User: The target is a STAS domain-containing protein from Sphingomonadaceae, possibly just one domain of it: MTSITLPERCDRAAAEALLPEMLAALGSGPLEIDARECRQIGQAMLQLLVSARQTGDGAVILPSDALSEAAALTGLADELFSGVLA

The starting binder is an antibody Fv: VH: QVQLQQSGPRLVRPSQTLSLTCAISGDSITNRRIFWSWIRQSPSRGLEWLGRTLYSKEWDNDYAVSVKSRITVNPDTSRNQFTLQLNSVTPEDTALYYCARYVVVKRSDDDDLAYWGQGTLVTVSS VL: QSALTQPASVSGSPGQSITISCTGTSSDGGYGEYVSWYQQHPDKAPKVLLYEVSKRPSGVSSRFSGSKSGNTASLTISGLQAEDQADYHCSSIARGFTWVFGGGTKLTVL

Predicted complex (target, then binder):
């Protein structure tokens, strides 16, 4: 099972770096994406995180305040966080 | 309907191994998004997650730090069940033990989020 | 040891509202968007009451609601009824897909 940690600055370059890690994790069960250090996030990363939630065995995203706020402002909160049982 | 049926001894002596079985009906143990889990409950510690097995490329097991040196969770695909083994028990392992089926990431067409077995009260005593 | 702190007991009278708190003790505890609440009557397994802080599964009364502020999630039961007398547990997912539970809260309906 794979865990990926996002950087403080989740810009387009960070999204491009995440994609191969996400593809390599396919078939290893649900993916953990630890975004708790994220302080800035761009649209490319938001869309890639939505894709990670829908691909393979799914993903659980551990958000930061910045990610949660961006998700609310863009209307993506359900796509990023829904359906997770603790 | 998913059901989890537990079995195993209710009295275990100190230093022995506690073994419990959880039989699954209404789902397959190889369902890829399911964490097949063991949880126990005692008056002093409340609910305590012990560990789980997950089917992916292979069986992926993980355990709570507090019991990691003593615990094994074993899937059995031929009987569609999974077991808990807890070695070297002490009276502090006296608890009500539950198995559970957890859908960690729910899809729109998934059934309920969690199913729990009926519970097995295990007493560790001389 | 629980990473999530709940009061050991709360009480209320029929018709009142009560709130049960669940406080995470560290940023690495997985507390945040993924808080669940379980109701447990005597001699029964826990049942999912709320998930994702505030979402109700089908069949759960709208008298049960959830919220969060900072590191504290809250379960609120409005219009308290005798049948609400039970144990209530919060849970979250910690790093590495490990589950943590609160210590549990015994609700007494007076």
């Amino acid at each position: 099972m794979t865990s990926i940690t996002l950087p403080e600055r989740c810009d387009r370059a960070a999204a491009e770096a995440l994609l191969p890690e996400m593809l390599a994790a396919l078939g290893s069960g649900p993916l953990e994406i630890d975004a708790r250090e994220c302080r800035q996030i761009g649209q490319a990363m938001l869309q890639l995180l939505v894709s990670a939630r829908q691909t393979g065995d799914g993903a659980v995203i551990l958000p930061s305040d910045a990610l949660s706020e961006a998700a609310a402002l863009t209307g993506l909160a359900d796509e990023l966080f829904s359906g997770v049982l603790a | 309907q998913v059901q989890l049926q537990q079995s195993g001894p209710r009295l275990v002596r100190p230093s022995q191994t506690l073994s419990l079985t959880c039989a699954i009906s209404g789902d397959s143990i190889t369902n890829r998004r399911i964490f097949w889990s063991w949880i126990r409950q005692s008056p002093s510690r409340g609910l305590e997650w012990l560990g789980r097995t997950l089917y992916s490329k292979e069986w992926d097991n993980d355990y709570a730090v507090s019991v990691k040196s003593r615990i094994t969770v074993n899937p059995d695909t031929s009987r569609n069940q999974f077991t808990l083994q807890l070695n070297s028990v002490t009276p502090e392992d006296t608890a009500l033990y539950y198995c559970a089926r957890y859908v960690v990431v729910k899809r729109s067409d998934d059934d309920d989020l969690a199913y729990w077995g009926q519970g097995t009260l295990v007493t560790v005593s001389s | 040891q629980s990473a999530l702190t709940q009061p050991a007991s709360v009480s209320g009278s029929p018709g009142q509202s009560i709130t049960i708190s669940c406080t995470g003790t560290s940023s690495d505890g997985g507390y945040g968007e993924y808080v669940s609440w379980y109701q447990q009557h005597p001699d029964k397994a826990p049942k999912v009451l709320l998930y994702e802080v505030s979402k109700r599964p089908s069949g759960v009364s709208s008298r049960f609601s959830g919220s969060k502020s900072g590191n504290t999630a809250s379960l609120t039961i409005s219009g308290l009824q005798a049948e609400d007398q039970a144990d209530y547990h919060c849970s979250s997912i910690a790093r590495g897909f490990t589950w943590v539970f609160g210590g549990g809260t015994k609700l007494t309906v007076l």

Where is the site?

Advisor: It spans the target's Met1, the loop and strand around Pro30, the stretch from Gly56 to Pro63, nearby helices and the tail ending at Ala86. All structures and binding effects here are computed, not measured. Numbering is sequential along each chain. Binder residues are marked heavy or light; the rest are the target's. Each round modifies the template, the best design so far.

User: What about heavy Val105→Tyr/heavy Arg107→Ala/light Gly30→Asp? In CDR-H3, the valine grazes the target and the arginine hydrogen-bonds to Gly56's backbone. The CDR-L1 glycine has no stable partner.

Advisor: Predicted binding is reduced. Tyrosine meets Gly58, while alanine and aspartate hold nothing. The lost bond may contribute, but no swap is isolated.

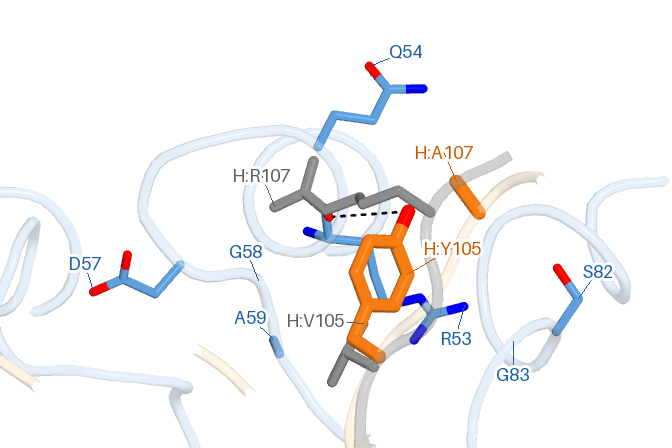
Heavy Val105→Tyr/heavy Arg107→Ala near Gly58 and Gly83, with old side chains gray, new ones orange and target residues blue. The close-ups each come from a single predicted structure, whose polar contacts are dashed; the description keeps to bonds found in a majority of the models.

User: And heavy Leu54→Trp/heavy Arg107→Gln/light Gly30→Tyr? The CDR-H2 leucine rests on Pro30; the other two start as before.

Advisor: This ranks worse. Tryptophan covers Met1 and Pro30, and light Tyr31 reaches Arg36 and Leu62, but the Gly56 bond goes. The added bulk may fit poorly despite touching more.

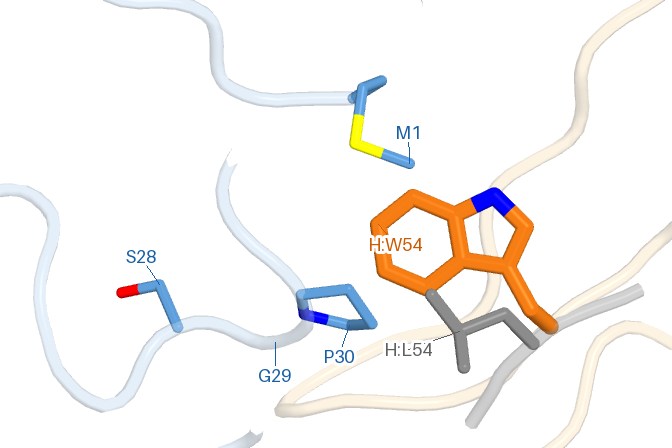
Heavy Leu54→Trp near Met1 and Pro30.

User: What of heavy Val105→Asn alone? The valine skims Arg53, Ala59, Val60 and Gly83.

Advisor: It is a predicted loss. Asparagine makes a backbone bond with Gly83, but packing elsewhere on Ser28 and Ala86 disappears, suggesting a shifted fit.

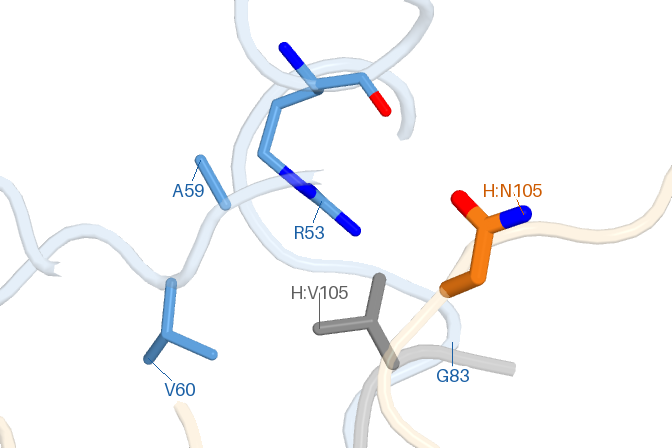
Heavy Val105→Asn among Arg53, Ala59, Val60 and Gly83.

User: How about heavy Phe35→Met/light Ser27→Trp/light Ser36→Met? The CDR-H1 phenylalanine touches Met1. In CDR-L1, light Ser27 is free and light Ser36 hydrogen-bonds to Ala86.

Advisor: Predicted binding is about unchanged. Light Met36 touches Ala86 without the bond, and the other new residues only brush the target. New backbone bonds from heavy Val103 to the tail may offset the losses.

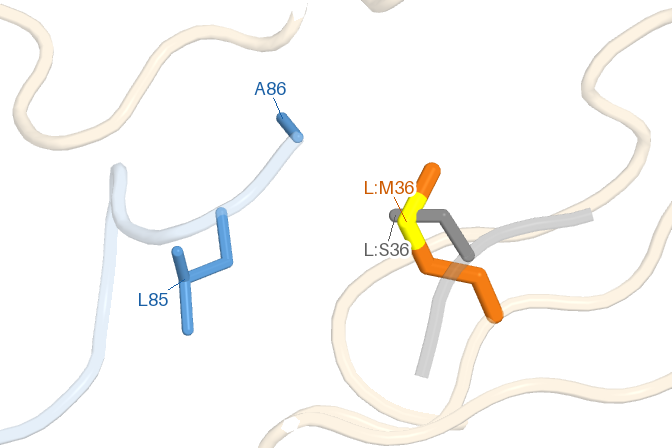
Light Ser36→Met beside Leu85 and Ala86.

User: In CDR-H3, heavy Lys106 lies against Gly83, bonded backbone to backbone. What does heavy Lys106→Glu do?

Advisor: It ranks about the same. Glutamate keeps no lasting contact, so that link seems dispensable.

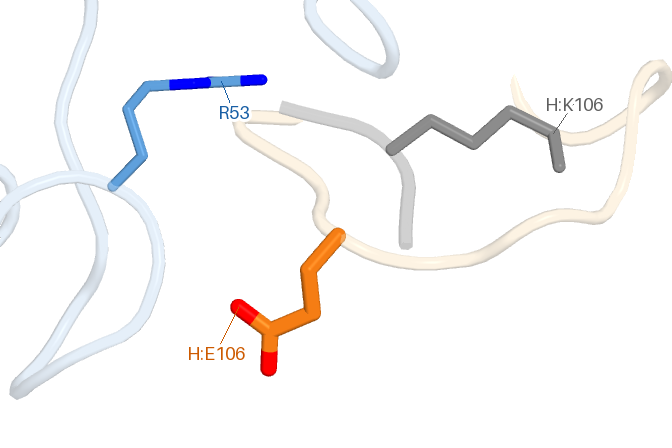
Heavy Lys106→Glu near Arg53, with the old binder overlaid on the new pose.

User: And light Tyr34→His? This CDR-L1 tyrosine nestles among Val60, Ile61, Phe81 and Val84 and hydrogen-bonds to Ile61's backbone.

Advisor: The swap is predicted to diminish binding. Histidine retains only Val84, and light Glu33 loses its Ser68 bond. The smaller, more polar ring probably cannot span this hydrophobic patch.

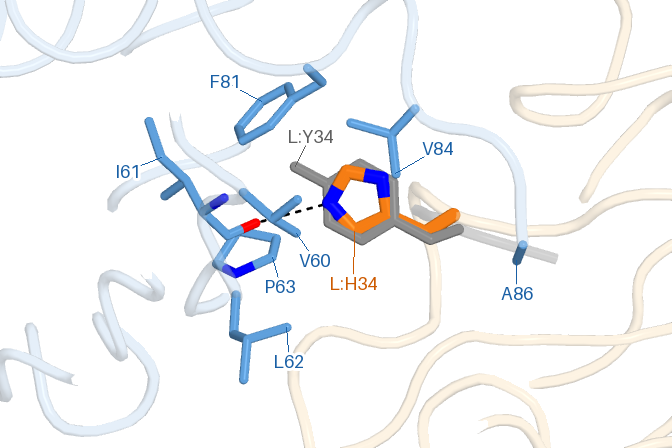
Light Tyr34→His among Val60, Ile61, Phe81 and Val84.

User: Next door, light Glu33 touches Pro63 and Phe81 and bonds to Ser68. What about light Glu33→Asp?

Advisor: The prediction is roughly level. The shorter aspartate gives up those contacts, suggesting glutamate gains little from them.

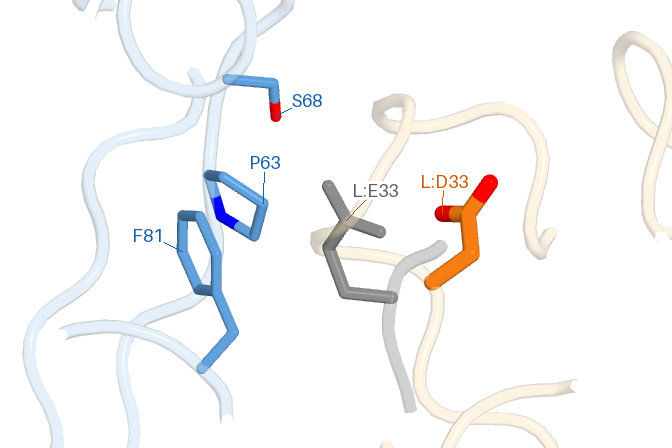
Light Glu33→Asp near Pro63, Ser68 and Phe81.

User: Does heavy Arg107→Glu matter, given the arginine's bond to Gly56?

Advisor: Predicted binding hardly moves. The bond vanishes with nothing in its place, so neither it nor the positive charge appears essential.

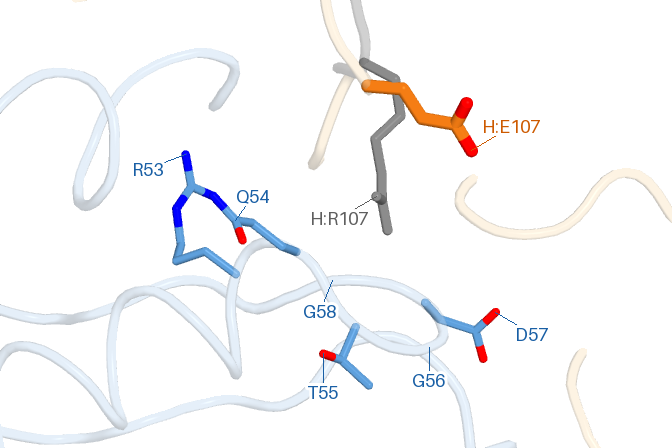
Heavy Arg107→Glu near Gly56 and Asp57.

User: And light Trp99→Leu, where CDR-L3 leans on Ala86?

Advisor: It comes out about even. Leucine also reaches Ala86, so a smaller hydrophobic group apparently suffices.

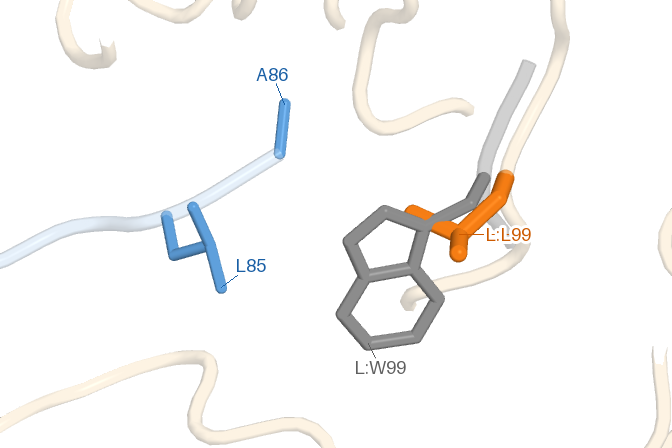
Light Trp99→Leu beside Leu85 and Ala86.

User: Heavy Ser56 in CDR-H2 sits against Ser28. How does heavy Ser56→Tyr fare?

Advisor: It comes out behind in the prediction. Tyrosine bonds to Gly27 and Asp57, but heavy Arg32 and heavy Lys57 lose hold of Gly27. The ring may displace useful neighbours.

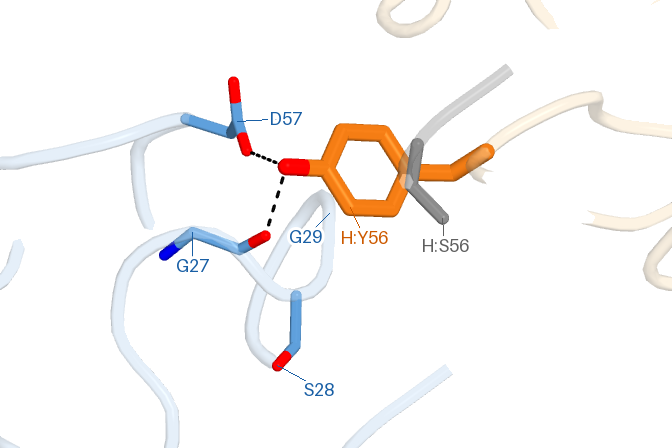
Heavy Ser56→Tyr near Gly27, Ser28 and Asp57.

User: What about light Glu33→Tyr, replacing the glutamate against Pro63, Ser68 and Phe81?

Advisor: This is predicted to boost binding and becomes the template. Tyrosine keeps the Ser68 bond and lies against Pro63 and Ser68. A neutral ring likely suits this partly hydrophobic spot better than a carboxylate, which is costly to strip of water.

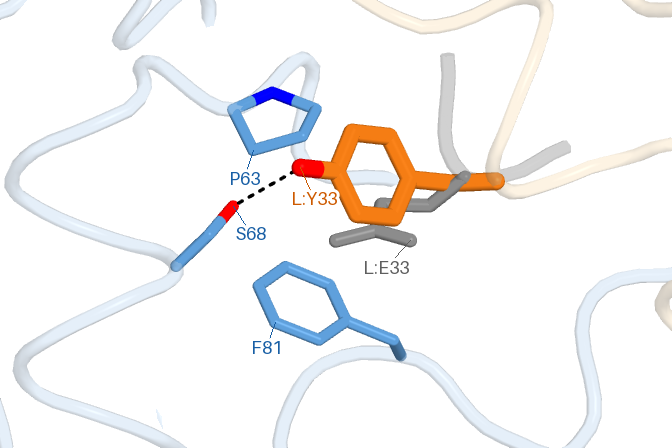
Light Glu33→Tyr near Pro63, Ser68 and Phe81.

User: And heavy Leu54→Gln? In this template the leucine only grazes Pro30.

Advisor: It is a predicted gain, and is carried forward. Glutamine hydrogen-bonds to the backbones of Met1 and Ser28, while heavy Lys57 and heavy Tyr102 gain bonds to Ala24 and Leu85, respectively. An amide seems well matched to this exposed backbone.

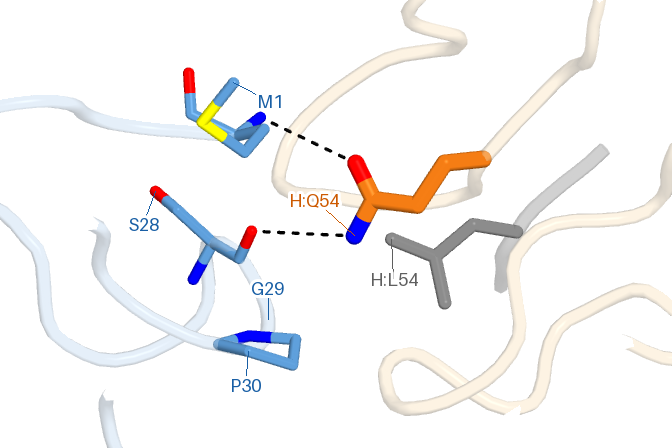
Heavy Leu54→Gln near Met1, Ser28 and Pro30.

User: What of heavy Phe35→Ser/light Gly29→Asp/light Tyr33→Leu? The phenylalanine covers Met1 and Pro30, the CDR-L1 glycine brushes Arg36, and the tyrosine meets Pro63.

Advisor: That ranks far worse, so the template stays. Aspartate makes a backbone bond with Arg36 and leucine touches Pro63 and Phe81, but serine holds nothing and heavy Gln54 loses its bonds. Removing either ring could be responsible.

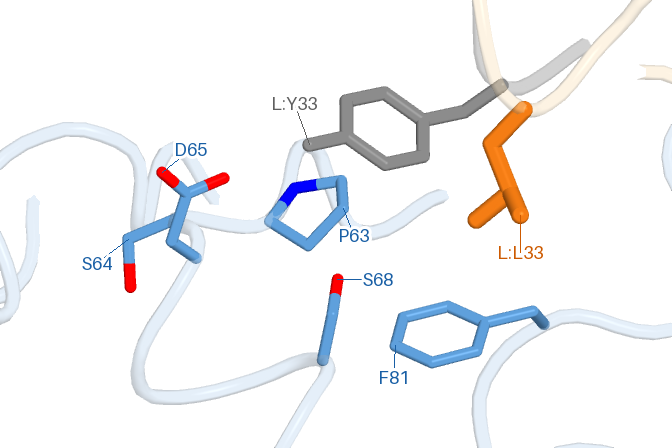
Light Tyr33→Leu near Pro63, Ser68 and Phe81.

User: How about heavy Tyr102→Phe/light Gly29→Ala/light Gly32→Asn? The CDR-H3 tyrosine bonds to Leu85 and touches it and Ala86. In CDR-L1, light Gly29 skims Arg36 and light Gly32 is free.

Advisor: Predicted binding is improved, and all three swaps join the template. No new residue grips the target, but heavy Val104 now meets Pro30, and heavy Leu113 and light Ile93 meet Leu85. Other contacts are lost, so repacking is only a tentative explanation, and no single swap earns the credit.

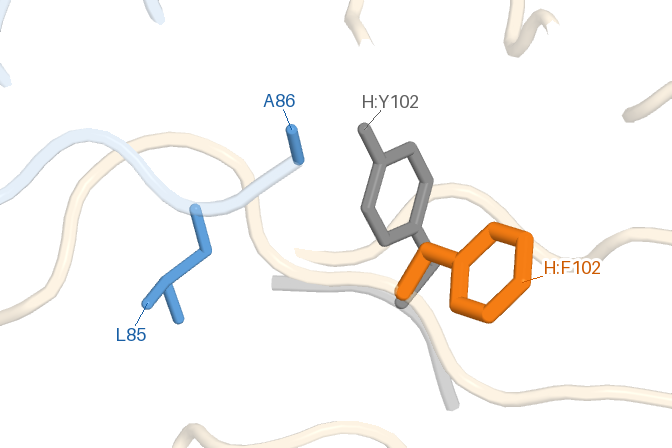
Heavy Tyr102→Phe beside Leu85 and Ala86.

User: Light Phe97 in CDR-L3 spans Met1, Pro30, Leu31, Glu32 and Val60. What does light Phe97→Val do?

Advisor: It brings a large predicted loss. Valine adds a backbone bond to Glu32 but misses Pro30 and Leu31, and heavy Phe35 also leaves Pro30. The broad ring probably supports packing by both chains.

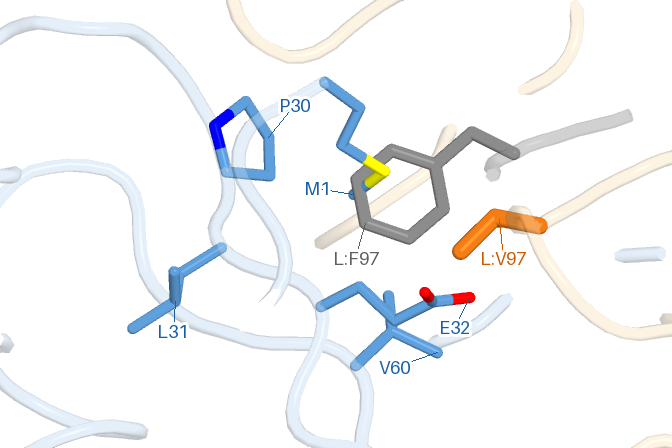
Light Phe97→Val among Met1, Pro30, Leu31, Glu32 and Val60.

User: And light Tyr34→Phe/light Ser91→Tyr/light Ile93→Thr? The tyrosine bonds to Ile61 in its hydrophobic patch. In CDR-L3, the serine bonds to Ala86 and the isoleucine touches Leu85 and Ala86.

Advisor: This comes out far behind in the prediction. Phenylalanine keeps only Phe81 and Val84, threonine just grazes the tail, and the new tyrosine meets Ala86 without bonding. Light Ser36 also releases Ala86. Weaker anchoring of both strand and tail is a plausible cause.

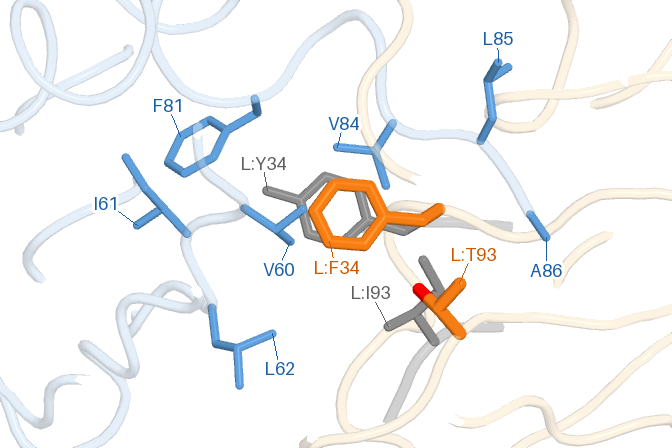
Light Tyr34→Phe/light Ile93→Thr near Ile61, Phe81, Leu85 and Ala86.

User: Which design is best overall?

Advisor: The one carrying heavy Leu54→Gln/heavy Tyr102→Phe/light Gly29→Ala/light Gly32→Asn/light Glu33→Tyr, which ranks far better than the start and has a confidently predicted interface: VH: QVQLQQSGPRLVRPSQTLSLTCAISGDSITNRRIFWSWIRQSPSRGLEWLGRTQYSKEWDNDYAVSVKSRITVNPDTSRNQFTLQLNSVTPEDTALYYCARFVVVKRSDDDDLAYWGQGTLVTVSS VL: QSALTQPASVSGSPGQSITISCTGTSSDAGYNYYVSWYQQHPDKAPKVLLYEVSKRPSGVSSRFSGSKSGNTASLTISGLQAEDQADYHCSSIARGFTWVFGGGTKLTVL

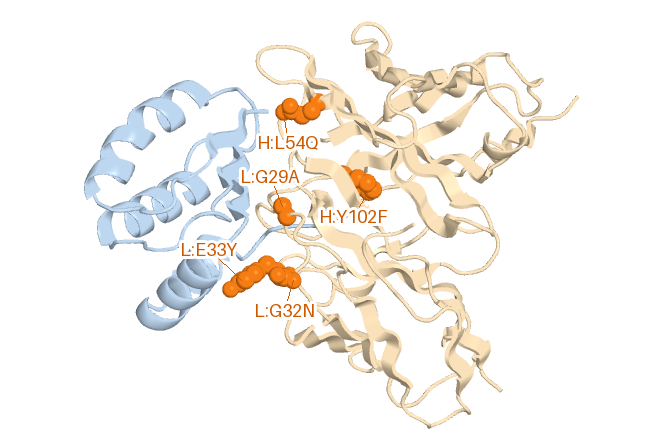
The whole final complex, with the target pale blue, the binder pale orange and side chains that differ from the start as orange spheres.

User: What does this target want from a binder?

Advisor: The predictions favor large aromatics on its hydrophobic patches: light Phe97 over Pro30 and Val60, and light Tyr34 between Val60 and Phe81, bonded to Ile61. They also favor neutral hydrogen-bonding groups, with light Tyr33 at Ser68 and heavy Gln54 at the Met1 and Ser28 backbones. The tail is held by heavy Val104's backbone, hydrophobic residues such as light Ile93, and the small polar light Ser36 and light Ser91, though their individual worth is untested.

Heavy positions 106 and 107 tolerate charge reversal, and light 99 accepts leucine. The predictions argue against smaller side chains at light 34 or 97, asparagine at heavy 105, and a bulky ring at heavy 56, where new contacts come at the expense of existing ones.